The binder, an antibody Fv, covers a surface of helices and loops on a bacterial PIN domain-containing protein. That surface combines an acidic helical stretch, a hydrophobic patch and a loop carrying polar and charged side chains.

Target sequence: MPREKHRVILDTNILVSFLLSKDLSKVDQLLKDGKLALLFSQELLDEFLEVAQRPKFKKYFSTKDLQSLISKIRTKGEFVLVTSSFELCRDHKDNFLLALANDGRASHLITGDKDLLVLEKLNQTEILTISDYLAQK

Starting binder: VH: QVQLVQSGAEVKKPGASVKVSCKASGYIFLVGMINWMRQAPGQGLEWMGWIIVLFDVSKYADKFQGRVTFTLDTSISTAYMELSRLRSDDTAVYYCARFEKLTRFLDYWGQGTLVTVSS VL: DVVMTQSPLSLPVTLGQPASISCRSSQSLSRPNQPTFLHWYLQKPGQSPQLLIYKVSDRFSGVPDRFSGSGSGTDFTLKISRVEAEDVGVYYCMQSLYEPITFGQGTKLEIK

Here is the predicted structure of the unmutated complex.
Amino acid sequence: MPREKHRVILDTNILVSFLLSKDLSKVDQLLKDGKLALLFSQELLDEFLEVAQRPKFKKYFSTKDLQSLISKIRTKGEFVLVTSSFELCRDHKDNFLLALANDGRASHLITGDKDLLVLEKLNQTEILTISDYLAQK
Amino acid sequence: QVQLVQSGAEVKKPGASVKVSCKASGYIFLVGMINWMRQAPGQGLEWMGWIIVLFDVSKYADKFQGRVTFTLDTSISTAYMELSRLRSDDTAVYYCARFEKLTRFLDYWGQGTLVTVSS
Amino acid sequence: DVVMTQSPLSLPVTLGQPASISCRSSQSLSRPNQPTFLHWYLQKPGQSPQLLIYKVSDRFSGVPDRFSGSGSGTDFTLKISRVEAEDVGVYYCMQSLYEPITFGQGTKLEIK
């Protein structure tokens, strides 16, 4: 059976969760096996920065923590220039995640957003929680 | 405070090139996105294109494709725009501005760089 | 390319009076479940443009509440409830739904 590298999108809240736990080694661990690529678009990066810098989150991490995560995204992430438009969800942020999944040929979109989770799948992209993803391993 | 500071005015002859710098401060430049615009004297604003800083990806408006190049020096938080084969109708004030992709607005602009192309 | 047409092009206003600027796009900027990427800028004399209103009606940080925006589809309006001397300059609408990003031709607001 061919082993395919997982092409994974982490939604904004998951990325912020990694930043807040100061678990940048968890980002490294997700990448260590060489069995997954993390997909990013400029929309996802802008939302991540906007959310991370909100007062309720910003007080729990240092500028160095954020810079370290950004550096790993730059060196280990895969950029996708998103050109598709999706209109399935009321929240525009969710639609650009679906567009990223389509244009990036994502295998997994990891999210806690119920509006996305109810879709279960977009073409070949599984939409699931971080817990469900980790349980499959 | 977010600030974009551009290089000074330039006078060029037709056929030359110009390189305008745009130094950013007060935000995380590396994750940002810079757009370039120009404004001919007494006229409106014209979009020239954008650069995604983190991945060094550029797109140029069709009108400028082949004559404009966007580059970066992230060690000094600076973006550059180079326009080649200058013509007299390239005389304009050139602006850099920060672009937010989710809102798609240009929230902070540089002070502008006058480029005059005359024979 | 989406053409943005502003009216009036010249707007003399008495200090303290309201002002209204119209912006029309050559095609609809409305999409289902998408923001309407229509923004307003002020370029004061000798200055670079500054963002006033984004996504039709949201005021940017530090913008006084006398500025408001409205509209949908192809027709948009910027209103100033009471014009002050510092409001003098050229107002531009901008659409960023489609590339190339395009601006209206500008409305010059002056105190008469």

Binder residues are marked heavy or light and numbered sequentially along each chain; unmarked residues belong to the target. Each design is compared with the parent, the best design so far. All structures and binding effects here are computed rather than measured, and may be mistaken.

## Design 1: heavy L54F

Q: Heavy L54, in CDR-H2, rests against L45 and R74, and its backbone hydrogen-bonds to R74. Could you tell me whether heavy L54F improves predicted affinity?

A: No, predicted affinity drops sharply. No reliable pose emerges, so the cause is uncertain, but a rigid ring may fit poorly here.

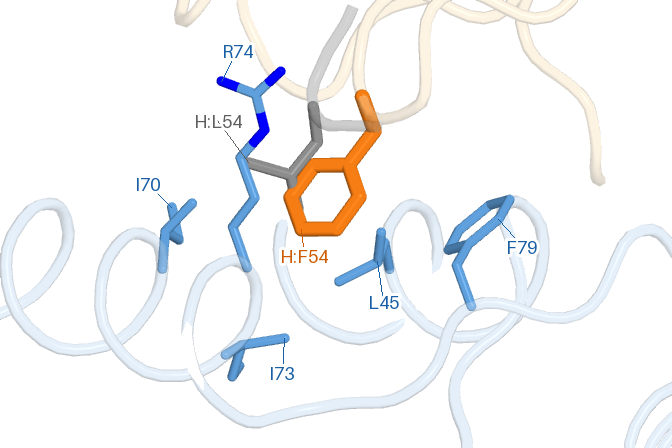
Heavy L54F near L45, I70, R74 and F79, with the old side chain gray, the new one orange and target residues blue. In every panel, a dashed line is a polar contact in that particular model; some don't hold up in repeat predictions, and the text doesn't count them.

## Design 2: heavy I52T and heavy L102V

Q: Heavy I52, in CDR-H2, touches Q42 and F79; heavy L102, in CDR-H3, touches E43, D46, E47 and F96. Do heavy I52T and heavy L102V together weaken predicted binding?

A: Yes, greatly. The complex cannot be modelled with confidence. Both mutations remove hydrophobic surface, and either could be responsible.

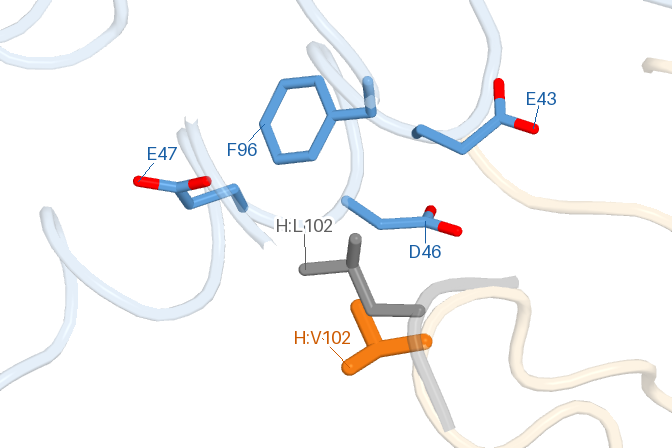
Heavy L102V beside E43, D46, E47 and F96.

## Design 3: heavy E100D

Q: Heavy E100, in CDR-H3, sits close to D46, which is also negative. True or false: heavy E100D boosts predicted affinity.

A: True, predicted affinity goes up, and this design becomes the parent. The like charges remain neighbours, so the contacts do not explain the gain. The shorter side chain may simply fit more easily.

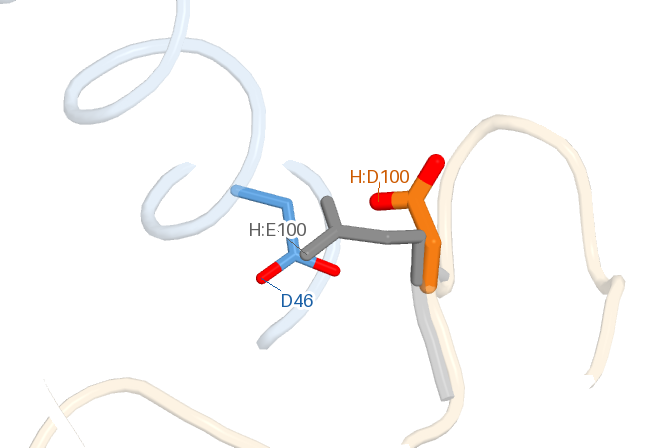
Heavy E100D next to D46.

## Design 4: heavy L54Y and light N33Y

Q: Heavy L54 lies against L45 and R74. Light N33, in CDR-L1, hydrogen-bonds to the E87 backbone and touches C89 and R90. Gain, loss or no change from heavy L54Y with light N33Y?

A: A large predicted loss, with no dependable pose. This echoes the earlier ring at heavy 54, although the light mutation may also contribute.

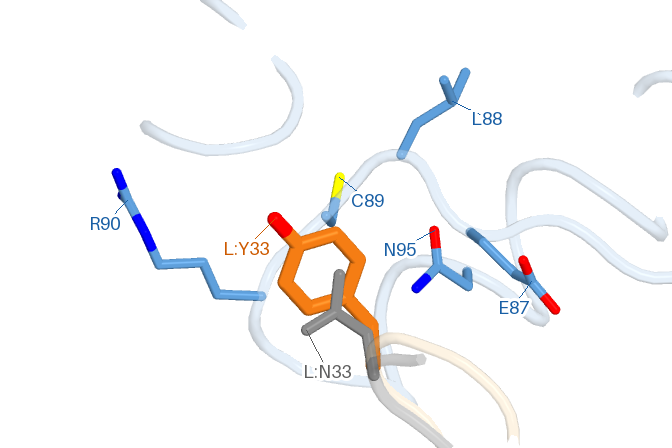
Light N33Y among E87, C89, R90 and N95.

## Design 5: heavy I52Y

Q: Heavy I52 contacts Q42 and F79. True or false: relative to the parent, heavy I52Y favors binding.

A: False; it is predicted to disfavor binding strongly. The binder's placement becomes uncertain. Tyrosine may be too large for the space isoleucine fills.

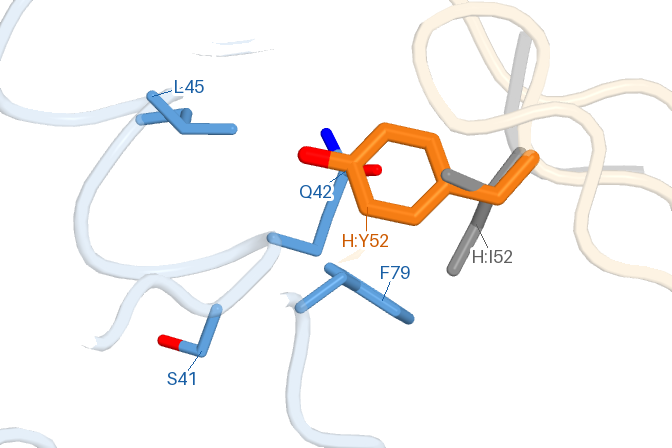
Heavy I52Y with S41, Q42, L45 and F79.

## Design 6: heavy F55T and heavy L102Y

Q: Heavy F55, in CDR-H2, leans on F79, while heavy L102 meets the acidic helix and F96. I'm considering ordering heavy F55T with heavy L102Y. Does it bind better or worse than the parent?

A: Worse; predicted binding drops steeply, and no trustworthy pose results. Threonine may cover F79 poorly, or tyrosine may fit badly; the pair cannot separate these explanations.

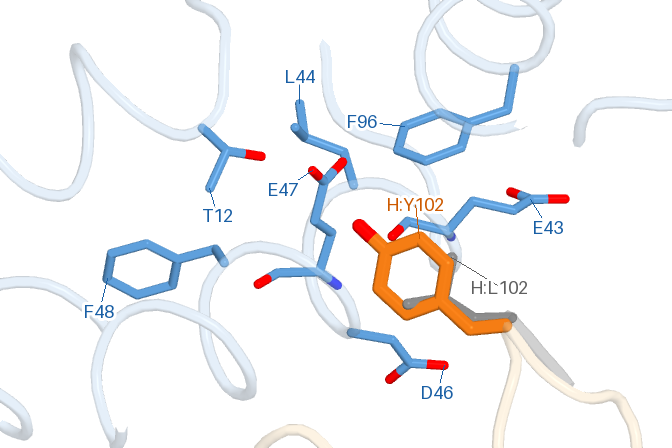
Heavy L102Y, laid onto the parent's pose, near E43, D46, E47 and F96.

## Design 7: heavy D100R

Q: Heavy D100 holds its negative charge near D46. Would you kindly tell me whether heavy D100R improves affinity?

A: No, predicted affinity is about steady, and the parent stays. Arginine only grazes D46. Heavy I28 loses contact with L66, heavy L102 stops resting on D46, and heavy L54 loses its hydrogen bond to R74. These losses may offset any relief from repulsion.

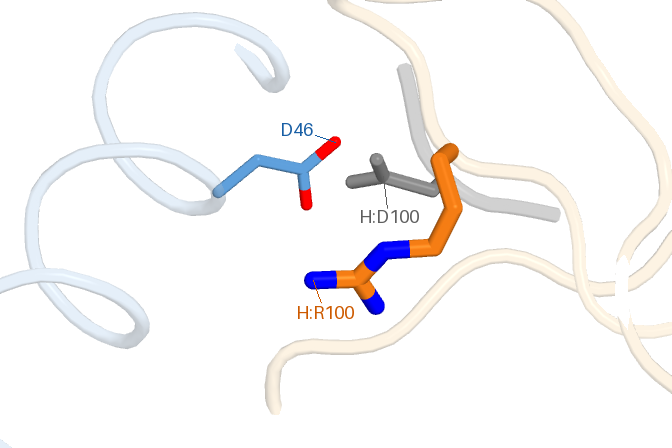
Heavy D100R next to D46.

## Design 8: heavy D100I

Q: The parent still places heavy D100 beside D46. Does heavy D100I weaken binding?

A: No, it strengthens predicted binding and is carried forward. Isoleucine nestles against D46, and heavy K101 gains a salt bridge to E43. Heavy L102 trades its packing against E43 and D46 for a backbone hydrogen bond to D46, while heavy L54 loses its bond to R74. A compact, neutral side chain probably removes repulsion while keeping close contact.

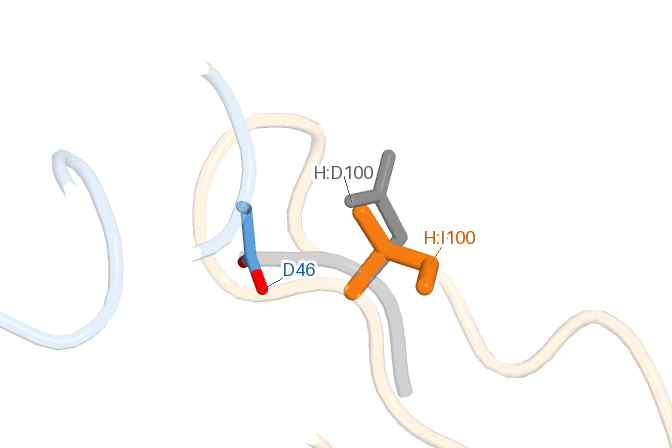
Heavy D100I next to D46.

## Design 9: heavy L54M

Q: Heavy L54 touches L45 and R74. True or false: heavy L54M boosts affinity.

A: False; computed affinity stays roughly level, so leucine remains. Methionine keeps those contacts, reaches I73 and restores the backbone bond to R74, while heavy V31 picks up L45. These additions bring no clear benefit, but a flexible chain seems tolerated where a ring is not.

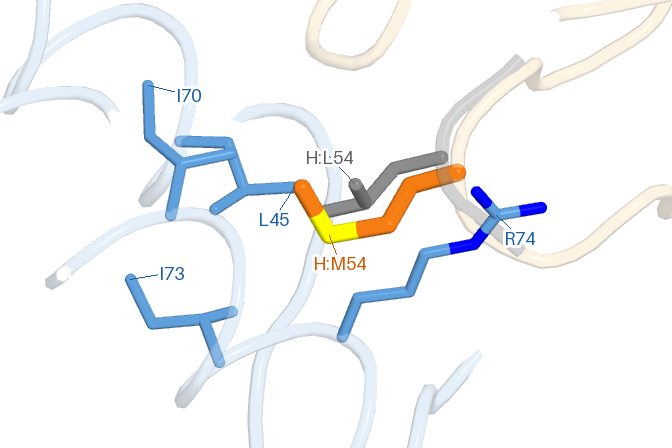
Heavy L54M among L45, I70, I73 and R74.

## Design 10: light R31K

Q: Light R31, in CDR-L1, forms a salt bridge with E87. Gain, loss or no change from light R31K?

A: Essentially no predicted change, and the parent stays. Lysine gives up the bridge and merely brushes S85, while light N33 loses its packing against C89 and R90. Those contacts apparently contribute little.

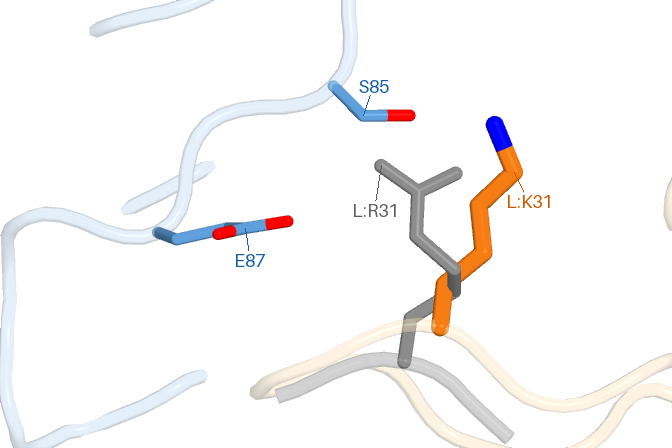
Light R31K near S85 and E87.

## Design 11: heavy F55I and heavy T103H

Q: Heavy F55 rests on F79; heavy T103, in CDR-H3, has no lasting target contact. True or false: relative to the parent, heavy F55I with heavy T103H favors binding.

A: True, by prediction, and both mutations are kept. Isoleucine still meets F79, and histidine hydrogen-bonds to E50. Heavy L54 gains F40 and F79, and heavy V31 gains L45, while heavy I52 leaves Q42 and heavy V57 leaves F79. The new bond, the repacked patch or both could explain the improvement.

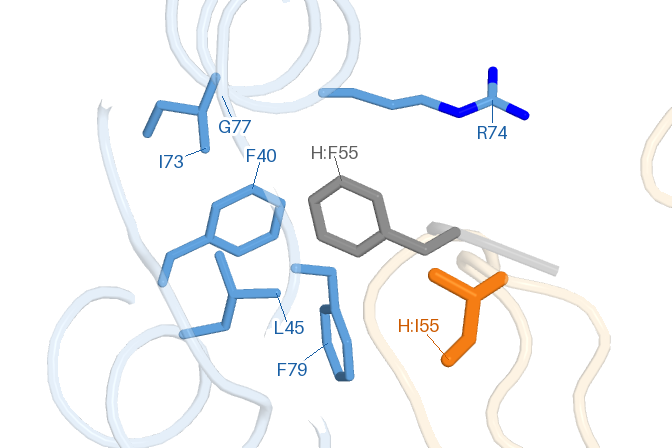
Heavy F55I with F40, L45, R74 and F79.

## Design 12: heavy L102W

Q: Heavy L102 touches E43, D46, E47 and F96, and its backbone hydrogen-bonds to D46. If I order heavy L102W, should I expect better or worse binding than the parent's?

A: Neither; predicted binding is about the same, so leucine stays. Tryptophan keeps the backbone bond and reaches H92 and K93, but no longer lies against D46. Among other shifts, heavy W50 loses L81. There seems to be room for bulk, with gains and losses cancelling.

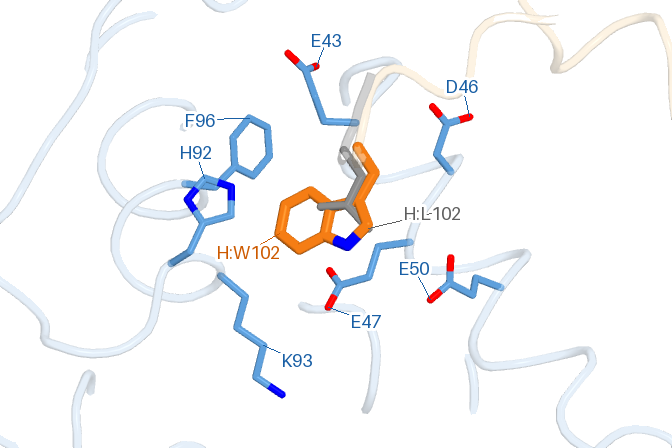
Heavy L102W among E43, D46, E47, H92, K93 and F96.

## Design 13: heavy L102R and heavy H103N

Q: Heavy L102 spans the acidic helix and F96, and heavy H103 hydrogen-bonds to E50. Could you tell me whether heavy L102R with heavy H103N improves affinity?

A: No, predicted affinity drops, and neither is kept. Arginine forms a salt bridge with E47 and hydrogen-bonds to the K93 backbone, but asparagine finds no stable partner. Losing the E50 bond or partly burying arginine's charge may outweigh the additions.

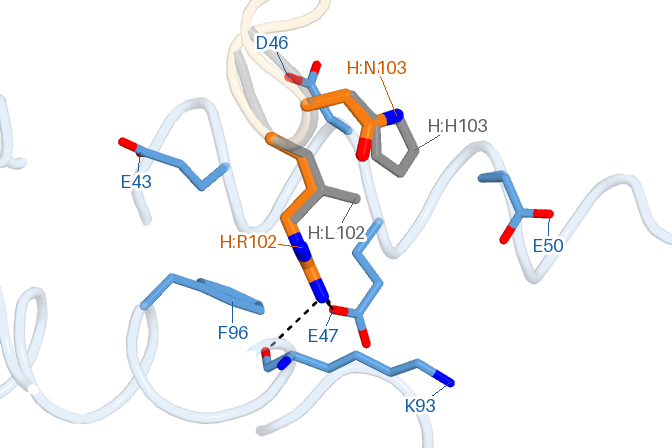
Heavy L102R and heavy H103N near E43, D46, E47, E50, K93 and F96.

## Design 14: heavy I100Y

Q: Heavy I100 sits against D46. Does heavy I100Y weaken predicted binding?

A: Yes, it does, and isoleucine stays. Tyrosine hydrogen-bonds to E50 and the D46 backbone, but heavy H103 loses its own E50 bond, and heavy L102 loses packing against E43 and D46. The ring probably makes its contacts at its neighbours' expense.

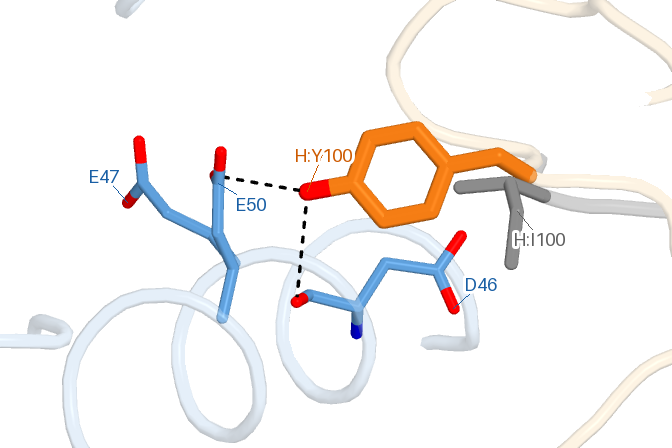
Heavy I100Y beside D46, E47 and E50.

## What the target wants

Design 11 ranks highest, with predicted binding far better than the start's. It carries heavy F55I, heavy E100I (by way of aspartate) and heavy T103H.

Final binder: VH: QVQLVQSGAEVKKPGASVKVSCKASGYIFLVGMINWMRQAPGQGLEWMGWIIVLIDVSKYADKFQGRVTFTLDTSISTAYMELSRLRSDDTAVYYCARFIKLHRFLDYWGQGTLVTVSS VL: DVVMTQSPLSLPVTLGQPASISCRSSQSLSRPNQPTFLHWYLQKPGQSPQLLIYKVSDRFSGVPDRFSGSGSGTDFTLKISRVEAEDVGVYYCMQSLYEPITFGQGTKLEIK

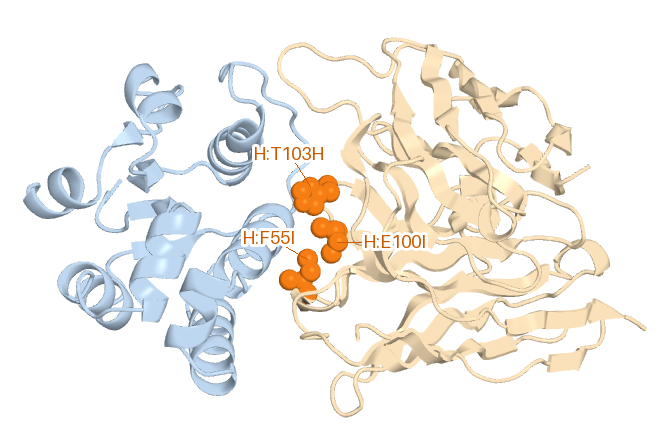
The final complex, with the target pale blue, the binder pale orange and side chains that differ from the start as orange spheres.

Along the acidic helix, the predictions favor a compact, neutral side chain at heavy 100, alongside heavy K101 pairing with E43, leucine or tryptophan at heavy 102 against F96, and heavy H103 bonding to E50.

On the hydrophobic patch around F79, they favor nonaromatic, hydrophobic side chains: isoleucine at heavy 52 and 55, and leucine or methionine at heavy 54. Heavy I55 and heavy H103 are supported only as a pair. Heavy V31 and light P32 through P35 supply further contacts, whose individual importance is untested.

The predictions argue against aromatic rings at heavy 52 and 54, and against acid or tyrosine at heavy 100. Added positive charge brings no predicted gain in these designs, even beside the acidic helix, so weigh each new contact against those it displaces.